The target is EKC/KEOPS complex subunit CGI121 from Pocilloporidae: MAEEFIVQYSVQSNPSYTTNMALFTDVTNSSELRQLIIQGKIEAALLNASMIIDPFHVAIAGHKALQLFQQGKMKTKTLHSEIVFNLSPSTNINESFKKFGILDSTTSVLVVIVTQENANKKISEISKFINGEQVSITALSTISDQEKIKKIYGISDEELQCSSLQDGVITRVATKDAA

The starting binder is a nanobody, numbered sequentially along its chain: QVQLVESGGGLVQPGGSLRLSCAASGSGVISYLRGWYRQAPGKQRELVAHILGSGSTNYADSVKGRFTISRDNAKNTVYLQMNSLKPEDTAVYYCNEISVRPYGPGGYKTTLYFSWGQGTQVTVSS

The two are predicted to dock like this:
Amino acid sequence: MAEEFIVQYSVQSNPSYTTNMALFTDVTNSSELRQLIIQGKIEAALLNASMIIDPFHVAIAGHKALQLFQQGKMKTKTLHSEIVFNLSPSTNINESFKKFGILDSTTSVLVVIVTQENANKKISEISKFINGEQVSITALSTISDQEKIKKIYGISDEELQCSSLQDGVITRVATKDAA
Amino acid sequence: QVQLVESGGGLVQPGGSLRLSCAASGSGVISYLRGWYRQAPGKQRELVAHILGSGSTNYADSVKGRFTISRDNAKNTVYLQMNSLKPEDTAVYYCNEISVRPYGPGGYKTTLYFSWGQGTQVTVSS
Repeated sequence: MAEEFIVQYSVQSNPSYTTNMALFTDVTNSSELRQLIIQGKIEAALLNASMIIDPFHVAIAGHKALQLFQQGKMKTKTLHSEIVFNLSPSTNINESFKKFGILDSTTSVLVVIVTQENANKKISEISKFINGEQVSITALSTISDQEKIKKIYGISDEELQCSSLQDGVITRVATKDAA
Repeated sequence: QVQLVESGGGLVQPGGSLRLSCAASGSGVISYLRGWYRQAPGKQRELVAHILGSGSTNYADSVKGRFTISRDNAKNTVYLQMNSLKPEDTAVYYCNEISVRPYGPGGYKTTLYFSWGQGTQVTVSS
């Protein structure tokens, strides 16, 4: 029951790390949260939840970030900023943060932590900064802005006749670096 | 553990055909995506085709109409039928898989598997 508030992915090839997600709604202080990230006081990716189709979507981006981190091939300075970049179909780092990171006006925030440590403790510490309500990850399906996601990822109506929006998004994230 | 074994590569003349196979071993996982990538010497690895658990397929523009990806679930094997081969198709072809194993109460914990085969050489030359 309570575990439905934190979603965890581990990667078999790198089992000491986990990617952990917690969803917050009715967030009123995203401007302050952005400043705390800039100051290095929050070590997490704080995502605009309306741009996330499913936890698996983020898990793929988290794995890619971890791989690039360990290979010394990251495009951004931190593991968590690399997750934001990997979510985006764009090769422009600043555009990626504008589309997938929180903005001052963001009210639904997905907290993402890649860590070797106890994720529950880290999420609890970060939640103290967040003026909002932690909710079940299952609420994500009602928060996701499917029309905006479709537009940002460039997914056509023709493709959607043959596959789901979620599959279109996840496959683009999974194959981004191959192009 | 998930292990991928590719077979079917070789030397073929331009215009010829090859069928690559990628057999997966491993139990207790749900396959989300199986795909083929290729890497020519000195070039970046590129996506060739993939197939989802749902059966949906996708192809790189350079192979559309010539290559077909398919899955035999009973054999846990994915095929890449390559027709009308060109010298520019010469590369090492790698199979990959993204698969998951949910666990824990309510399925909120998941082990993610990203698996790659060792690759199989395809050479198209006269």

The site combines a target strand (Val7 to Val11), a helix bearing Phe56, Ile60 and His63, and a helical stretch around Asp167 and Thr171. The binder's CDR3 runs along the strand, while CDR2 faces Asp167. Every structure and every effect on binding here is computed, not measured.

Problem. Binder His50 rests on target Thr171, Tyr108 on Glu3 and Glu4, and Leu112 on Val11, Phe56 and Ala59. What does H50T+Y108R+L112N do?

Solution. The modelled interaction gets much weaker, and no reliable pose emerges. Polar asparagine may suit that greasy patch poorly, though any of the changes could be responsible.

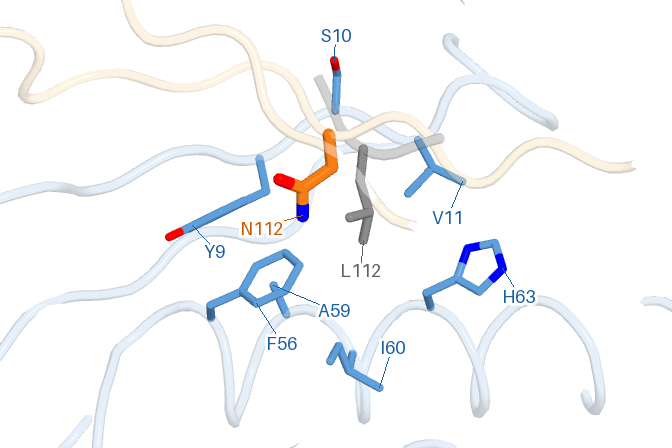
L112N near target Val11, Phe56 and Ala59, with the old side chain gray, the new orange and the target blue. Here and below, any dashes link polar atoms that lie close in one sampled model; some don't hold up in repeat predictions, and the text doesn't count them.

Problem. Binder Tyr32 hydrogen-bonds to target Asp167, Tyr108 touches Glu3 and Glu4, and Phe114 meets Ile60 and His63. How does Y32F+Y108F+F114L fare?

Solution. It is expected to hurt badly, leaving the binder's placement uncertain. Losing Tyr32's hydroxyl or Phe114's ring could contribute.

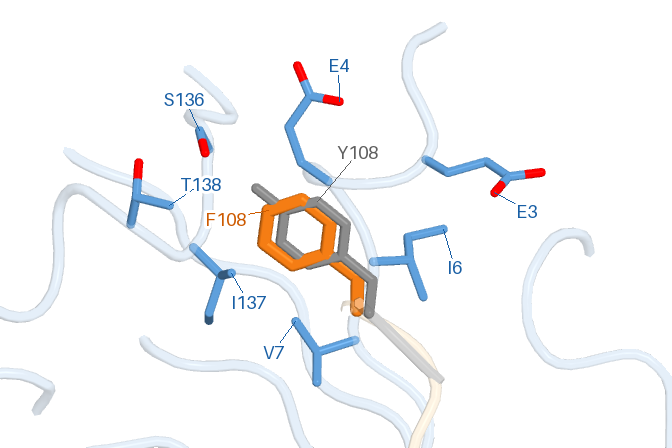
Y108F beside target Glu3 and Glu4.

Problem. Binder Ser54 grazes target Asp167. What if it changes along with Tyr108 and Phe114, in S54M+Y108L+F114Y?

Solution. The modelled interaction weakens. Met54 gains little, Leu108 loses target Glu3, Tyr114 loses Ile60, and Tyr32's hydrogen bond disappears. The cost may be shared.

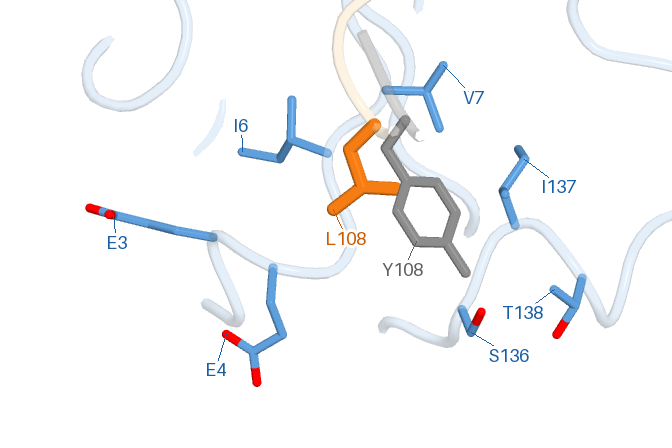
Y108L beside target Glu3 and Glu4.

Problem. Binder Ser56 hydrogen-bonds to target Cys162's backbone, Ile98 skims Phe56 and Ile60, and Thr110 pairs with the strand. What follows from S56V+I98H+T110I?

Solution. Predicted binding is far weaker, with no dependable pose. Valine cannot make serine's side-chain bond, one possible cause.

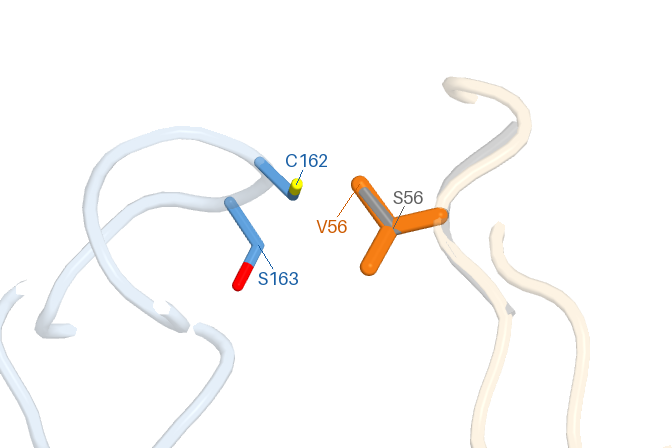
S56V, laid onto the earlier pose, near target Cys162 and Ser163.

Problem. Binder Tyr32 and Leu112 both touch target Phe56, while Leu52 lies against Asp167 and Thr171. What about Y32H+L52V+L112H?

Solution. The modelled interaction weakens sharply, and the complex cannot be placed with confidence. A polar residue at 112 is again a suspect.

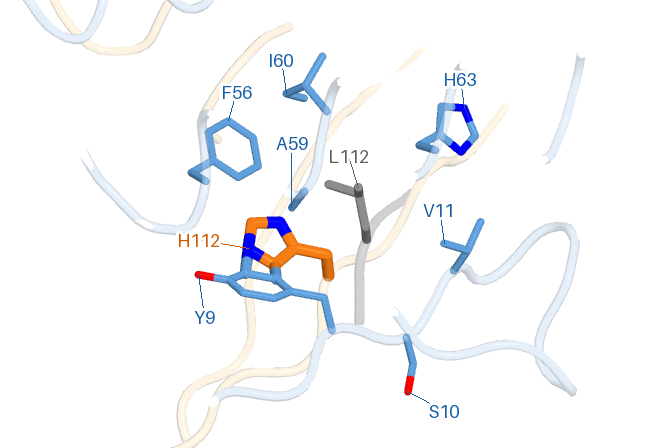
L112H near target Val11, Phe56 and Ala59.

Problem. Binder Tyr32 contacts target Phe56, Asp167 and Ile170, Tyr108 shares a backbone bond with Gln8, and Lys109 leans on Gln8. What does Y32R+Y108I+K109N do?

Solution. The modelled interaction gets stronger, making this the best design so far. Arg32 forms a salt bridge with target Asp54 and still touches Phe56. Asn109 hydrogen-bonds to Gln8's backbone, and binder Ser54 and Ser56 bond to Asp167. Together these plausibly outweigh Ile108's loosened contact.

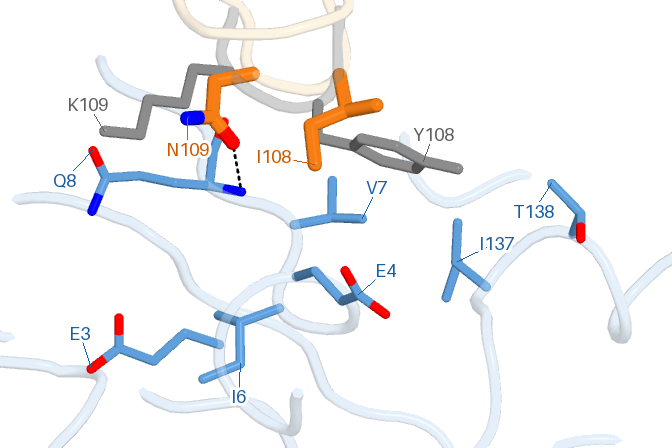
Y108I+K109N near target Glu4, Val7 and Gln8.

Problem. Binder Leu52 now meets target Asp167 and Ile170, Leu112 sits among Tyr9, Val11, Phe56 and Ala59, and Phe114 covers Val11, Ile60 and His63. How does L52S+L112F+F114Y compare?

Solution. It is expected to hurt greatly. Ser52 bonds to target Asp167 but leaves Ile170, Phe112 loses Tyr9 and Ala59, and Tyr114 keeps only His63. The bulkier pair probably fits poorly.

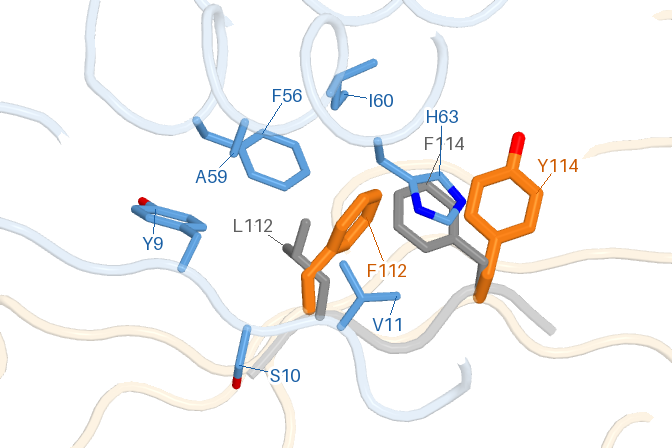
L112F+F114Y near target Val11, Phe56 and His63.

Problem. With binder Phe114 on target Val11, Ile60 and His63, what does F114L do alone?

Solution. The modelled interaction gets far weaker. Leu114 reaches only His63, and neighbouring Leu112 loses target Tyr9 and Ala59. The phenylalanine ring apparently spans this patch and steadies its neighbour.

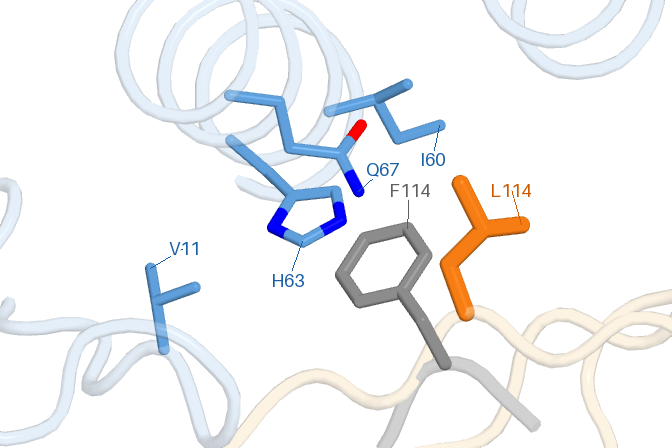
F114L near target Val11, Ile60 and His63.

Problem. Binder Leu52 lies against target Asp167 and Ile170. What is the effect of L52H?

Solution. It is expected to help and is kept, although Arg32's salt bridge lapses. His52 retains both contacts and hydrogen-bonds to target Thr171 and Asp167's backbone. A ring that both packs and bonds seems to suit this partly polar surface.

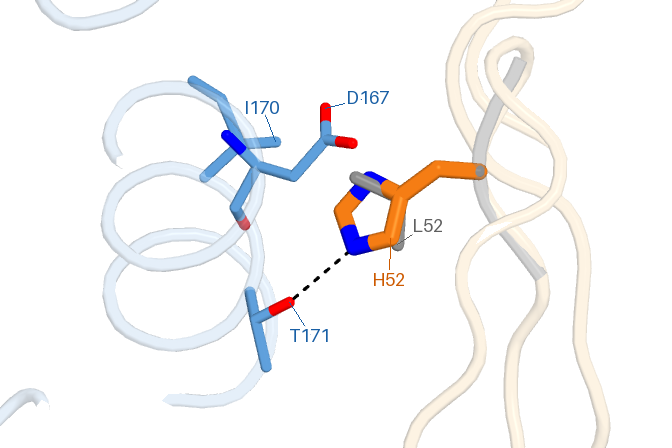
L52H near target Asp167, Ile170 and Thr171.

Problem. Binder Arg34 has no lasting target contact, Asn58 touches target Thr171, and Thr110 pairs with the backbone of Gln8 and Ser10. What comes of R34M+N58Q+T110Q?

Solution. The modelled interaction strengthens, and all three changes carry forward. The longer Gln58 hydrogen-bonds to target Glu159, Ser163 and Thr171, and Arg32's salt bridge returns. Positions 34 and 110 gain no contacts, so Gln58 is the likeliest contributor, though it is not tested alone.

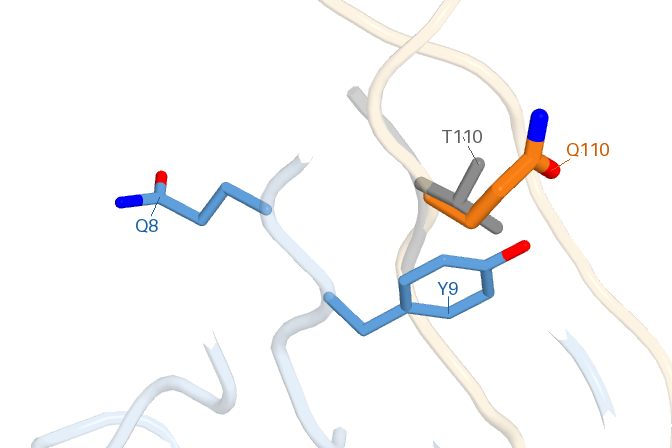
T110Q beside target Gln8 and Tyr9.

Problem. Binder His52 bonds to target Asp167 and Thr171. What does H52L do in this new setting?

Solution. Predicted binding falls steeply. Leucine still packs here but makes neither bond, and binder His50 loses its bond to Thr171. Filling the space appears insufficient.

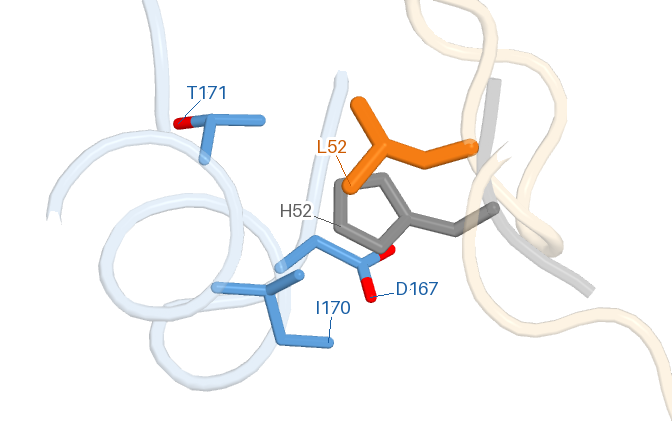
H52L near target Asp167, Ile170 and Thr171.

Problem. Binder Arg32 pairs with target Asp54, Tyr103 hydrogen-bonds to Gln8, and Tyr113 rests on Gln12. How does R32G+Y103F+Y113N fare?

Solution. The modelled interaction becomes much weaker. Gly32 loses steady contact and Phe103 lacks the bonding hydroxyl, while Asn113 still touches Gln12. Binder Asn109 and Thr111 also lose bonds to the strand, suggesting several anchors loosen together.

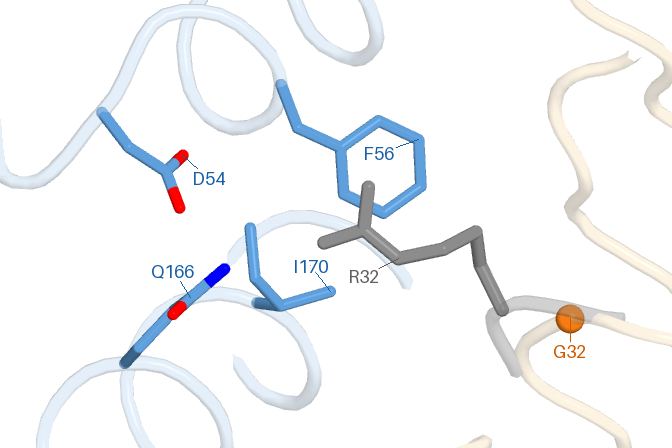
R32G near target Asp54 and Phe56.

Problem. Binder Thr57 brushes target Cys162 and Ser163, Gln58 bonds to Glu159, Ser163 and Thr171, and Thr111 bonds to Ser10. What about T57L+Q58E+T111K?

Solution. This step is expected to hurt. Glu58 keeps only Thr171 and brings negative charge near target Glu159, a likely repulsion. Leu57 loses contact, and Lys111 bonds to Gln12 instead of Ser10.

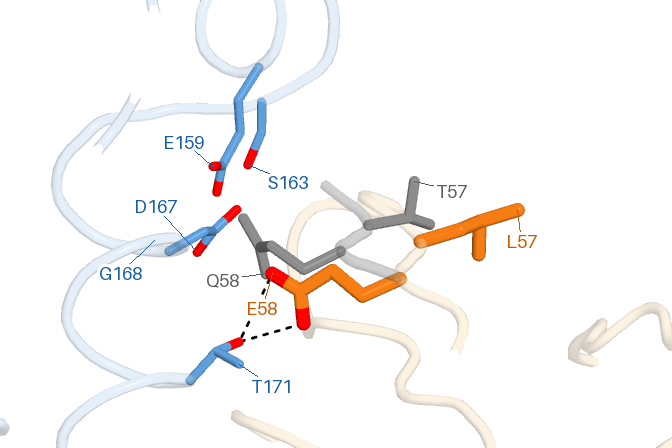
Q58E+T57L near target Glu159, Ser163 and Thr171.

Problem. Binder Leu33 only grazes target Ile170, Thr171 and Ala174. What does L33A do?

Solution. The modelled interaction gets weaker. Ala33 makes no steady contact, Arg32's salt bridge goes, and binder Ile98 leaves target Ile60. Leucine may be propping up nearby residues.

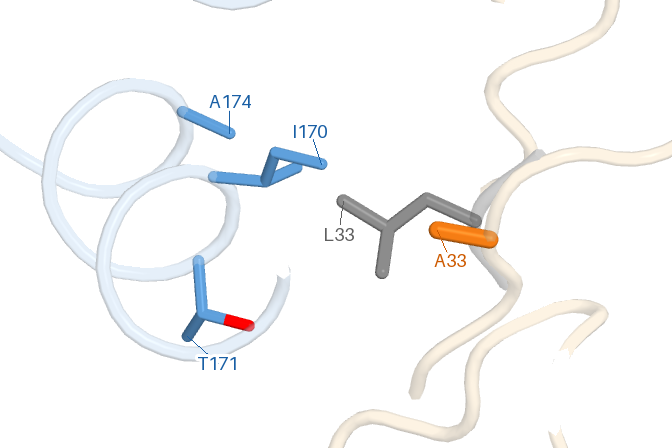
L33A near target Ile170, Thr171 and Ala174.

Problem. Binder Ile98 packs against target Phe56 and Ile60. What happens with I98L?

Solution. It is expected to hurt. Leucine keeps both partners, so its own contacts do not explain the result. Different branching may shift the binder, since Leu112 loses target Val11 and Gln58 its bond to Ser163.

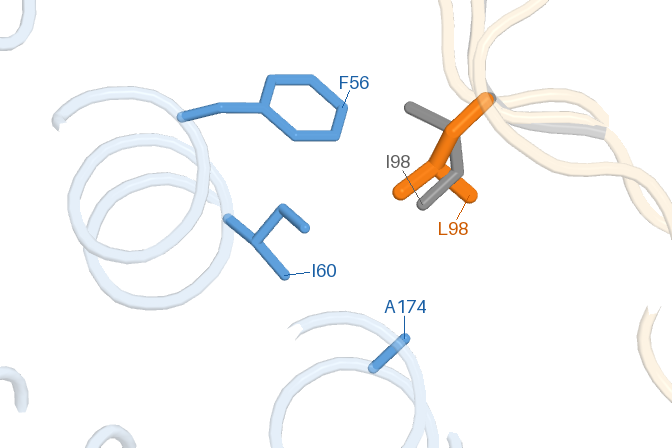
I98L near target Phe56 and Ile60.

Problem. Binder His52 and Gln58 bond to the target around Thr171, and Asn109 to Gln8's backbone. What follows from H52L+Q58I+N109K?

Solution. The modelled interaction weakens. All three positions lose their hydrogen bonds, the probable cost. Binder Ile108 regains a backbone bond to Gln8, but why the drop is milder than with H52L alone is unclear.

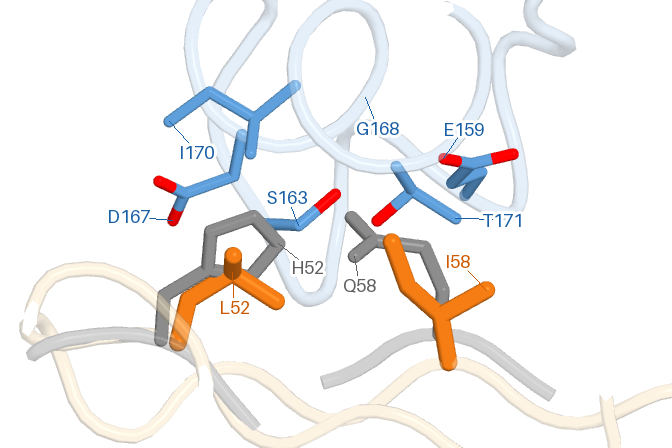
Q58I+H52L near target Glu159, Asp167 and Thr171.

Problem. Binder His52 and Ser56 both bond to target Asp167, and Tyr103 to Gln8. How does H52N+S56G+Y103N compare?

Solution. It is expected to hurt severely. Asn52 bonds to target Ser163 but loses Ile170 and Thr171, Gly56 trades Asp167 for Cys162's backbone, and Asn103 loses contact. These smaller residues seem unable to reach the old partners.

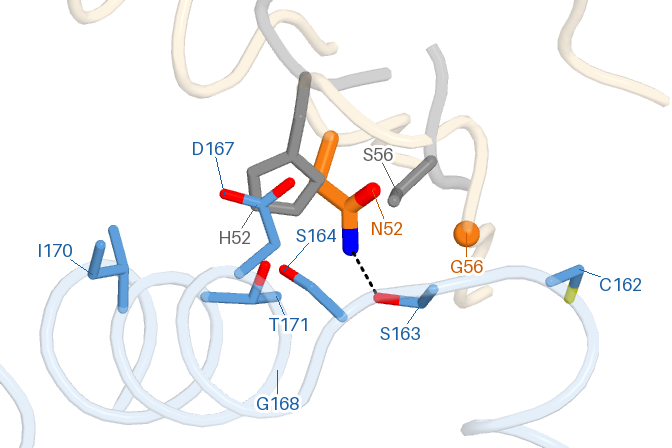
H52N+S56G near target Ser163, Asp167 and Thr171.

The best design overall carries Y32R+R34M+L52H+N58Q+Y108I+K109N+T110Q, and its modelled interaction is far stronger than at the start, with a confidently predicted interface: QVQLVESGGGLVQPGGSLRLSCAASGSGVISRLMGWYRQAPGKQRELVAHIHGSGSTQYADSVKGRFTISRDNAKNTVYLQMNSLKPEDTAVYYCNEISVRPYGPGGINQTLYFSWGQGTQVTVSS

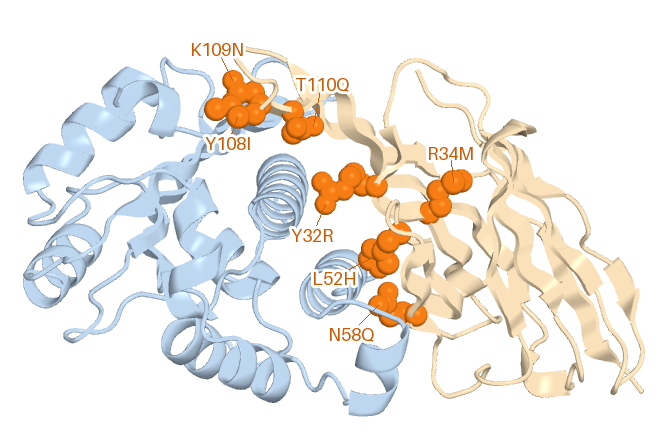
The final complex, with the target pale blue, the binder pale orange and changed side chains as orange spheres.

Against this target, the predictions favor a CDR3 whose backbone pairs with the strand at binder positions 110 and 112, beside a hydrophobic group of Ile98, Leu112 and Phe114 covering target Val11, Phe56 and their neighbours. On CDR2 they favor hydrogen-bonding side chains: histidine at 52 and, on evidence from combined changes, glutamine at 58 and serine at 56, facing target Glu159, Ser163, Asp167 and Thr171. Arg32 opposite target Asp54, and Tyr103 and Asn109 at Gln8, also look useful, though none is tested alone.

Single changes argue against leucine at 52, 98 or 114 and against alanine at 33. Combined changes suggest, less firmly, avoiding polar or bulkier residues at 112, tyrosine at 114, and negative charge at 58.